# Side-chain replacements in a minibinder for an Activator of Hsp90 ATPase homologue 1/2-like protein

The target is an Activator of Hsp90 ATPase homologue 1/2-like C-terminal domain-containing protein from Micrococcales.

Target sequence: MSESSTETGTETGTETSTETSTPTGTDRVYRVHVAASPEAAWAALTEPDRTRAWYFGTAAVTTWEVGSTVEYVDGDGTPQIRGVVLAHDPPRTLSHTFVAVWAGEPDDQGVLTWTVEAEGDGCRITLVHAGGHGAETAEGSAYLVGALQDHLEAA

Starting binder: QRFAGSALLAMLRYNVMRFVRGEMPLDEDGARSIERMAKRMRDDPEARELRRLFEEALARRAQ

In silico complex, binder last:
Amino acid sequence: MSESSTETGTETGTETSTETSTPTGTDRVYRVHVAASPEAAWAALTEPDRTRAWYFGTAAVTTWEVGSTVEYVDGDGTPQIRGVVLAHDPPRTLSHTFVAVWAGEPDDQGVLTWTVEAEGDGCRITLVHAGGHGAETAEGSAYLVGALQDHLEAA
Amino acid sequence: QRFAGSALLAMLRYNVMRFVRGEMPLDEDGARSIERMAKRMRDDPEARELRRLFEEALARRAQ
């Protein structure tokens, strides 16, 4: 049985910048061009009213200071994702750990690193997902990249 | 199948069941997110059933 992915805005997969069969960790890299300014992309990544529209319906609650926490909370304030901020270099780089808490037992899914670069009349958004559970977590990061692109291009 | 065991399917399951049980308030962003996740996984039998349950719950609230 096969699954059709034609209706997502996500690029067709994971670039092979790392290998699962080596002693090094496994990274998955997603890149999209977005017809929106780098500043709009950065706002979508960092502002709670913006993240709510595409990041699993959750608002980022954080100061974005390196070493501080970030929580992505649903409409009643219940955290679904927790992380520690690893990098915040506006308007270009955002990195945090990603622990899923929606399933009762916290599930460490590694590290997300977002990069925004001007490209043509819009921007290039790169997500690097380091660690996590390989294929089990790859669909979540692929989903997020597509959701961000869709959000930015609908505006 | 393709999404069996995936974190995205688990997140969809959790959110739909909380909504159906009345444990999660409905807002437009949350509903849109559930629909988008379910649509991405439309070929997965569990995701199809979760979408059906969510849509039935939405219809009851629309009365």
């Amino acid at each position: 049985m096969s699954e059709s992915s034609t209706e997502t805005g996500t690029e067709t997969g994971t670039e092979t910048s790392t290998e699962t069969s080596t002693p090094t960790g496994t990274d998955r890299v997603y890149r999209v061009h977005v017809a929106a300014s780098p500043e709009a992309a950065w706002a979508a990544l960092t502002e709670p009213d913006r993240t709510r529209a595409w990041y699993f319906g959750t608002a980022a609650v954080t100061t974005w200071e390196v070493g501080s926490t970030v929580e992505y909370v649903d409409g009643d304030g219940t955290p679904q994702i927790r992380g520690v901020v690893l990098a915040h270099d506006p308007p270009r780089t955002l990195s945090h750990t990603f622990v899923a808490v929606w399933a009762g037992e916290p599930d460490d899914q590694g590290v997300l690193t977002w990069t925004v670069e001007a490209e043509g009349d819009g921007c290039r958004i790169t997500l690097v997902h380091a660690g996590g559970h390989g294929a089990e977590t790859a669909e979540g990061s692929a989903y997020l990249v597509g959701a961000l692109q869709d959000h930015l291009e609908a505006a | 199948q393709r999404f069996a065991g995936s974190a995205l399917l688990a997140m969809l399951r959790y959110n739909v069941m909380r909504f159906v049980r009345g444990e999660m308030p409905l807002d437009e962003d949350g509903a849109r997110s559930i629909e988008r996740m379910a649509k991405r996984m439309r070929d997965d039998p569990e995701a199809r059933e979760l979408r059906r349950l969510f849509e039935e719950a939405l219809a009851r609230r629309a009365q």

All structures and binding outcomes here are computed predictions, not measurements.

## The binder's N-terminal loop and second helix

Q: Binder loop residue S6 only grazes target E136. What does S6→F do?

A: The replacement is predicted to be strongly deleterious, and no reliable binding pose emerges. A large, nonpolar ring may fit poorly beside this acidic residue.

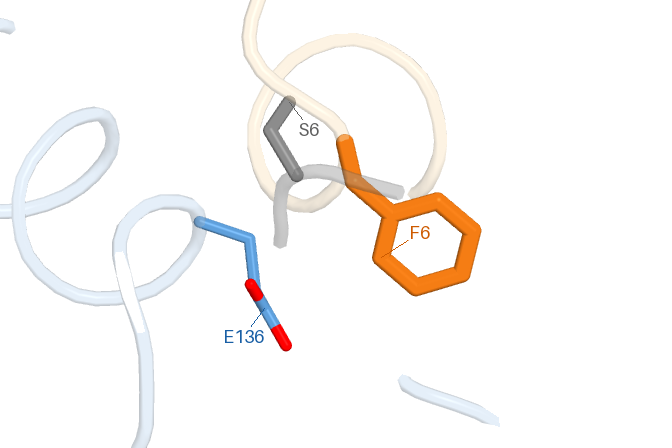
S6→F near target E136, with the old side chain gray, the new one orange and target residues blue. The close-ups each come from a single predicted structure, whose polar contacts are dashed; the text goes by what most predictions agree on, which may be fewer bonds.

Q: In the binder's second helix, D29 rests against target R52. How does D29→R fare?

A: It scores far below the starting design, with no dependable placement. Putting one positive charge beside another probably causes repulsion.

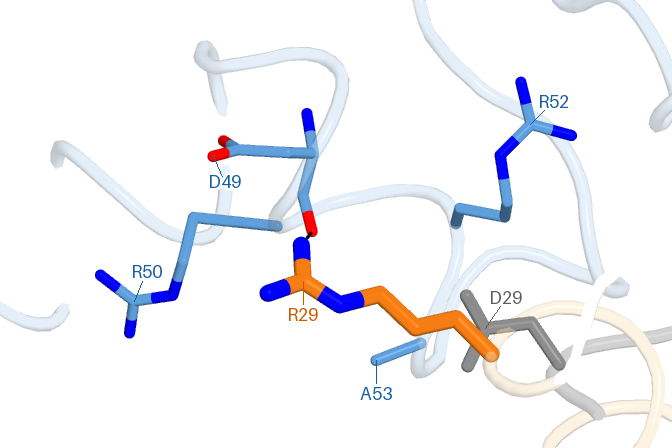
D29→R with target D49, R50, R52 and A53.

Q: Binder loop residue F3 lies against target E139. What follows from F3→Y?

A: The variant underperforms in silico and its pose is uncertain. The contacts do not explain why an added hydroxyl matters.

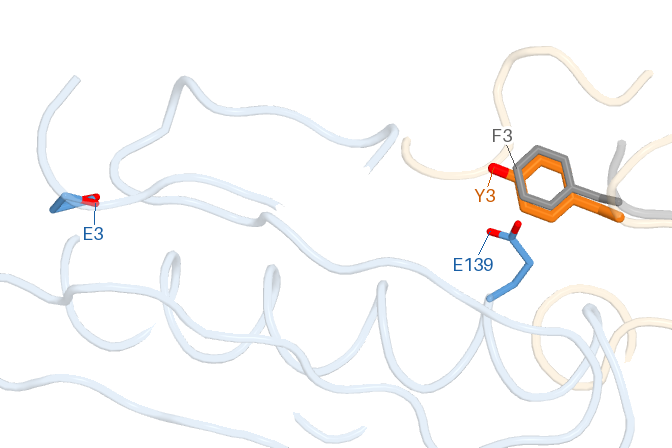
F3→Y with target E3 and E139.

## The first helix and its surroundings

Q: In the binder's first helix, A7 touches target T137 and makes a backbone hydrogen bond to E136. What about A7→F?

A: The modelled interface improves, and this becomes the current lead. F7 keeps the hydrogen bond and nestles against target F56, F98, A100 and W102, apparently filling a hydrophobic pocket that alanine cannot reach. The pose shifts: binder A10 meets target W102, while binder F3 and R40 lose their contacts with target E139.

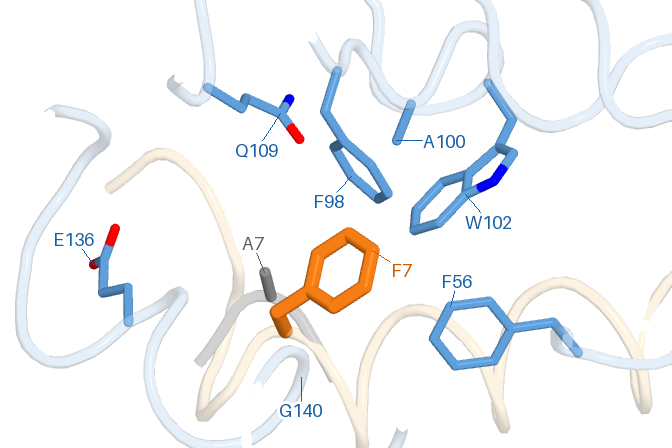
A7→F with target F56, F98, A100, W102 and E136.

Q: Binder R2 forms a salt bridge with target D107, as R18 does with target D74 and D76, while S33 touches target F56 and hydrogen-bonds to its backbone. How does R2→K/R18→Y/S33→T compare?

A: It scores far below the current lead. K2 has no lasting contact, Y18 lies on target G75, and T33 only brushes the surface. The binder shifts, and despite new contacts elsewhere, its M11 and Y14 leave target W102. Lost charge pairing and packing may both contribute, but no single replacement can be blamed.

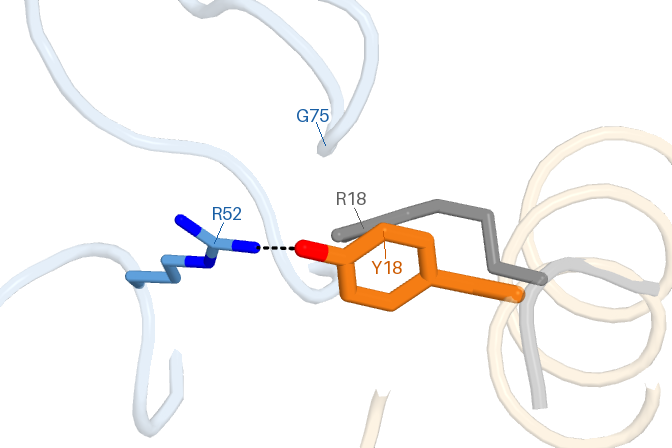
R18→Y with target R52 and G75, the old binder laid onto the new pose.

Q: Binder R18 pairs with target D74 and D76, which M24 skims, and binder D27 pairs with target R52. What comes of R18→M/M24→E/D27→N?

A: The trio is predicted to be severely damaging and yields no trustworthy pose. It removes charges that complement the target and places an acid near its aspartates, any of which could matter.

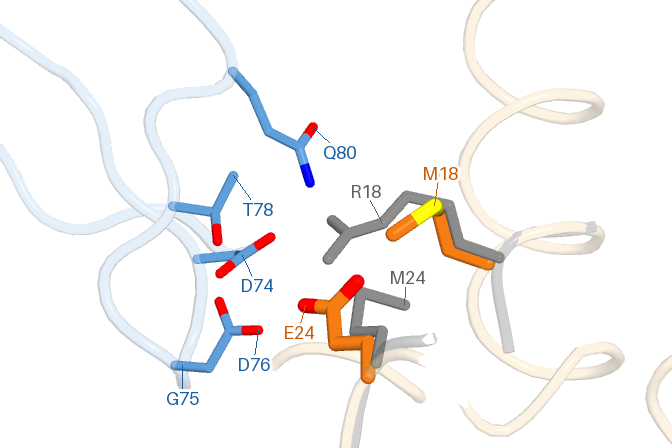
R18→M/M24→E with target D74, D76 and Q80, the variant laid onto the earlier design's pose.

Q: Binder F7 sits among target F56, F98, A100 and W102. What is the effect of F7→Y?

A: The modelled interface deteriorates sharply. Y7 keeps target A100, W102 and the backbone bond to E136, but trades F56 and F98 for T137. Binder S33 also loses its hydrogen bond to target F56. The pocket seems to have little room for a polar hydroxyl.

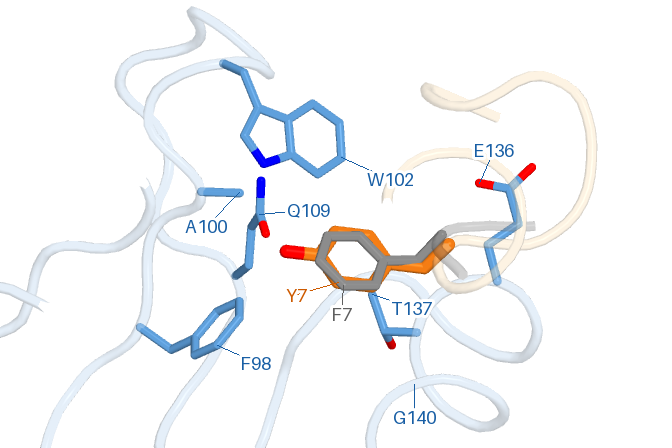
F7→Y with target F98, A100, W102, E136 and T137.

## Both helices and the loop between them

Q: Binder S6 now hydrogen-bonds to target E139, and S33 to the backbone of target F56. Binder R36 lies across target Y143 and A147, bonding to the G146 backbone and pairing with D150. What happens with S6→N/S33→E/R36→K?

A: The variant underperforms badly in silico, without a credible pose. Lysine lacks arginine's flat, multiply bonding tip, and glutamate may crowd target F56, though the trial cannot separate these effects.

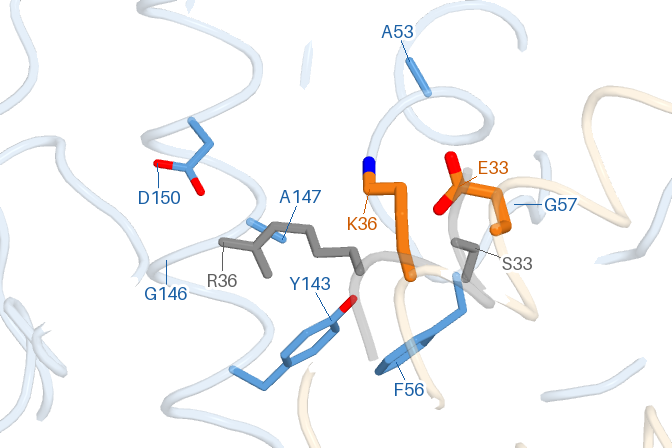
S33→E/R36→K with target F56, Y143, G146, A147 and D150.

Q: Binder D29 still leans on target R52. What does D29→S bring?

A: It is predicted to be deleterious. S29 touches target A53 instead, and binder S33 stops packing against target F56, although binder F3 gains target A103. Serine may be too small to cover R52.

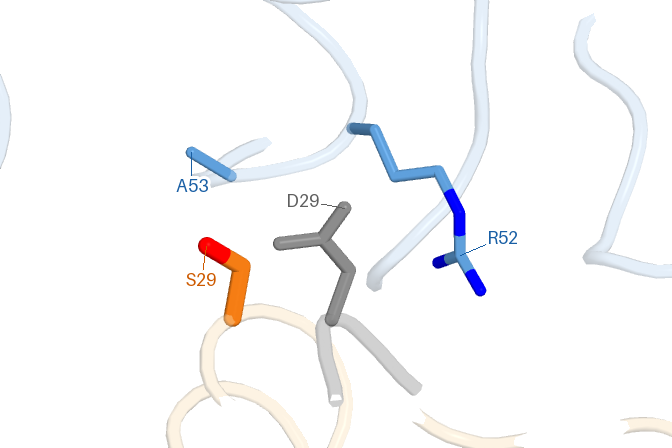
D29→S with target R52 and A53.

Q: Binder F7 supplies both pocket packing and a backbone bond to target E136. How does F7→P do?

A: It scores far below the current lead, and the binder finds no convincing position. Proline removes the aromatic ring and the backbone NH, so both interactions probably suffer.

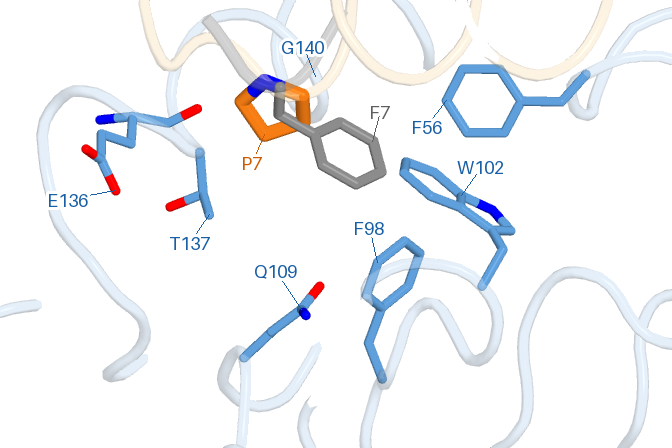
F7→P with target F56, F98, W102 and E136, the variant laid onto the earlier design's pose.

Q: Binder R18 reaches target D74 and D76 through salt bridges. What results from R18→S alone?

A: The change is predicted to be neutral, and the current lead stays. S18 makes no persistent contact, but the pose shifts and binder Y14 leaves target W102 to hydrogen-bond with D74 and Q80. This may offset the lost salt bridges and the hydrogen bonds lost by binder N15 and S33.

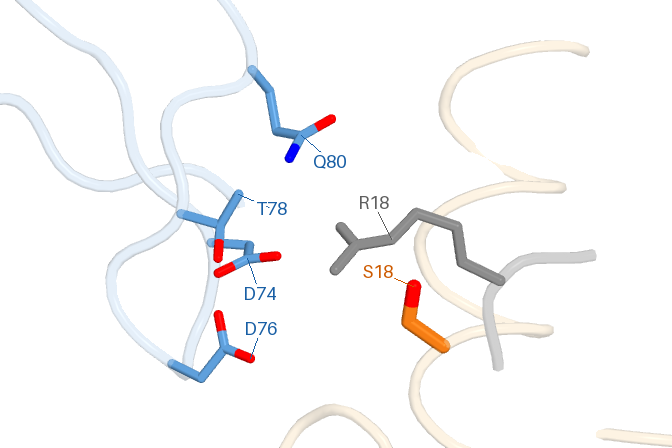
R18→S with target D74, D76, T78 and Q80.

Q: In the loop between the binder's helices, P25 rests on target D76. What about P25→R?

A: The replacement is predicted to be advantageous and is carried forward. R25 keeps the packing and adds a salt bridge and a backbone hydrogen bond to target D76, which binder R18 releases. Arginine likely suits this acidic loop through both its charge and a backbone NH that proline lacks.

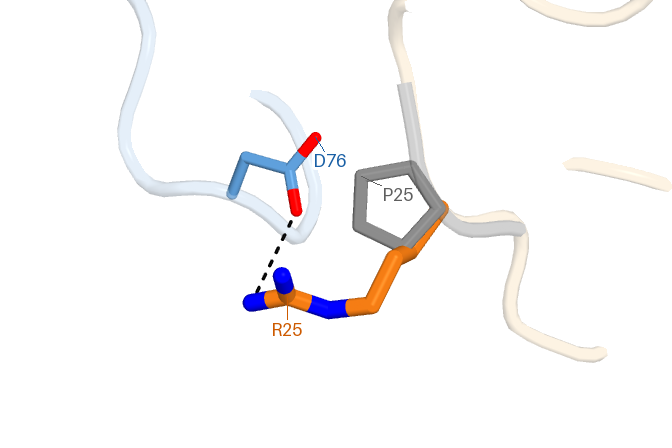
P25→R with target D76.

## The edges of the interface

Q: Binder F3 now touches target A103, Q109 and H133, and D29 touches target R52. Binder S33 contacts target F56 and the G57 backbone. How does F3→Y/D29→Y/S33→A fare?

A: It outperforms the current lead in silico and takes its place. Y3 hydrogen-bonds to target D107 and Q109 while lying against H133, E136 and T137. Y29 covers target R52 and A53, and A33 stays on target F56. Credit cannot be divided among the three. F3→Y alone fares poorly in the starting design, so its hydroxyl may find partners only in the pose adopted since.

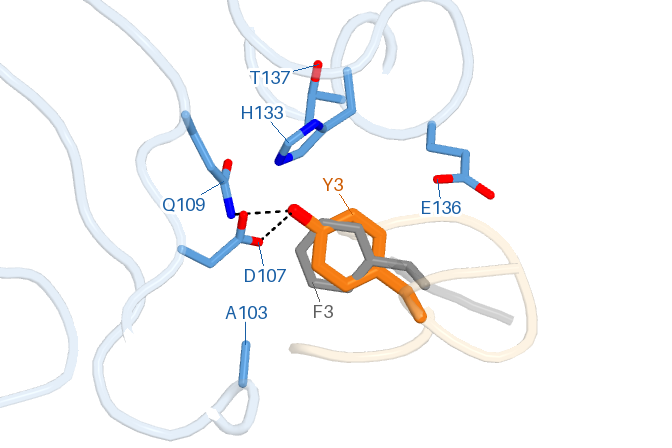
F3→Y with target D107, Q109, H133, E136 and T137.

Q: Binder Q1 brushes target E136, Y14 lies against target Q80 and W102, and A33 meets target F56. What follows Q1→G/Y14→R/A33→R?

A: The set is predicted to be highly damaging, leaving the pose unresolved. Losing the ring beside target W102 and forcing a long, charged side chain against F56 are both plausible causes.

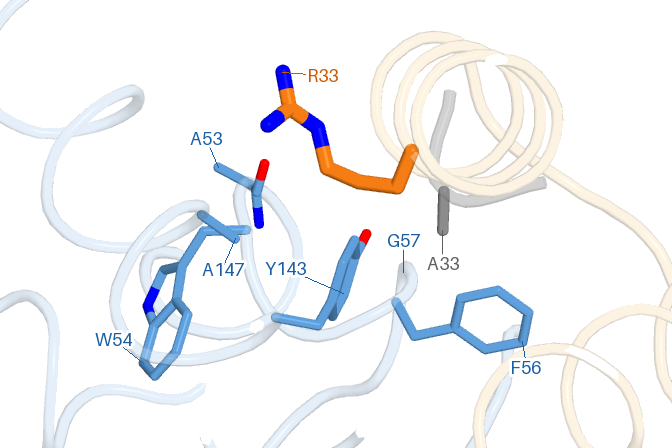
A33→R with target A53, W54, F56, G57 and Y143.

Q: Binder loop residue G5 has only a glancing contact with target E136. What does G5→S do?

A: The modelled interface deteriorates. S5 makes the same faint contact, but binder Y3 loses its bond to target D107, and binder F7 leaves target Q109. Glycine may allow a loop shape that positions these neighbours.

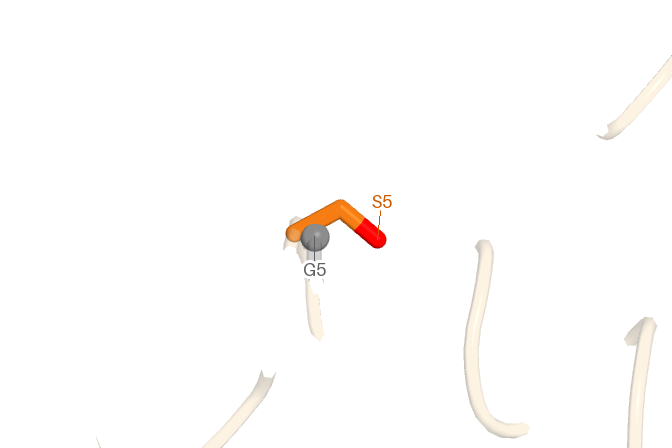
G5→S, with no target residue close enough to be drawn.

Q: Binder R25 engages target D76, D27 pairs with target R52, and Y29 covers target R52 and A53. How does R25→I/D27→G/Y29→L compare?

A: It scores far below the current lead and gives no reliable pose. Removing salt bridges together with an aromatic ring probably leaves this edge poorly anchored, though each replacement's share is unknown.

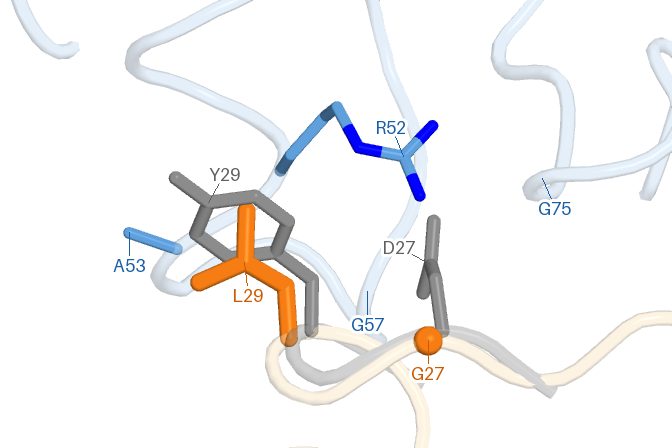
D27→G/Y29→L with target R52, A53, G57 and G75, the variant laid onto the earlier design's pose.

Q: K39, in the binder's second helix, has no consistent target contact. What comes of K39→R?

A: It is predicted to be tolerated, without gain, and is not kept. R39 also stays clear of the target, which likely explains the small effect, although binder D27 loses its salt bridge to target R52.

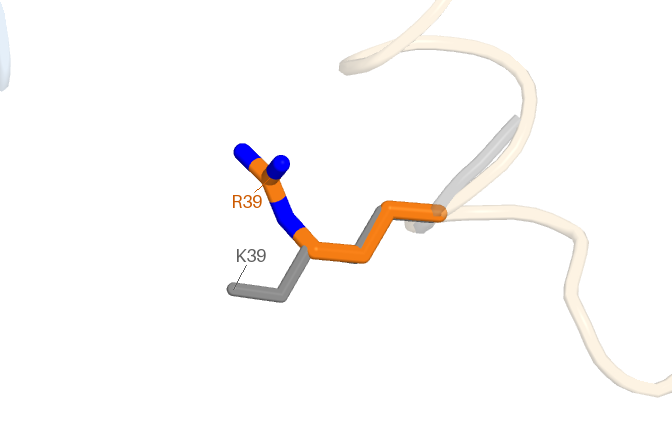
K39→R, with no target residue close enough to be drawn.

## What this target wants from a binder

The best design carries F3→Y/A7→F/P25→R/D29→Y/S33→A. It scores far above the start, and its interface is predicted with confidence.

Final binder: QRYAGSFLLAMLRYNVMRFVRGEMRLDEYGARAIERMAKRMRDDPEARELRRLFEEALARRAQ

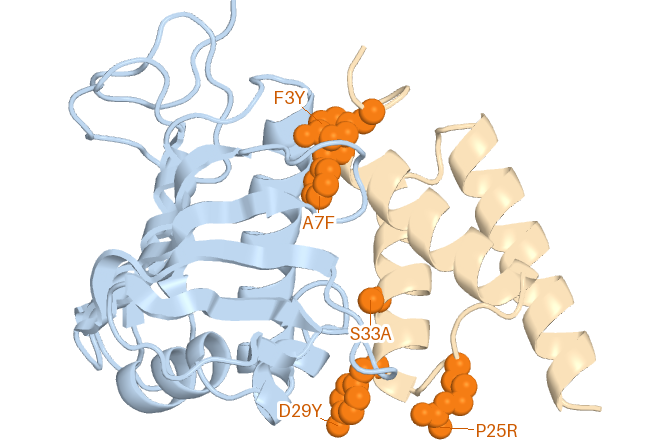
The final complex, with the target pale blue, the binder pale orange and side chains that differ from the start as orange spheres.

The predictions favor a hydrophobic centre. Phenylalanine at binder position 7 fills the pocket at target F98, A100 and W102, where alanine, tyrosine and proline all do worse. Binder A10, M11 and Y14 also cover target W102, while binder L8, M37 and R40 lie along target Y143.

Around this centre, the models favor complementary charges: binder R25 with target D76, R2 with target D107, R36 with target D150, and D27 with target R52. Of these, only R25 is tested alone. Binder R18 pairs with target D74 but appears dispensable in the design where serine is tried. Tyrosines at binder positions 3 and 29 and alanine at 33 are favored as a group.

The predictions argue against replacing binder G5 with serine, placing phenylalanine at position 6, or putting arginine or serine at 29. Side chains larger than serine at 33 are also suspect, though they appear only alongside other replacements.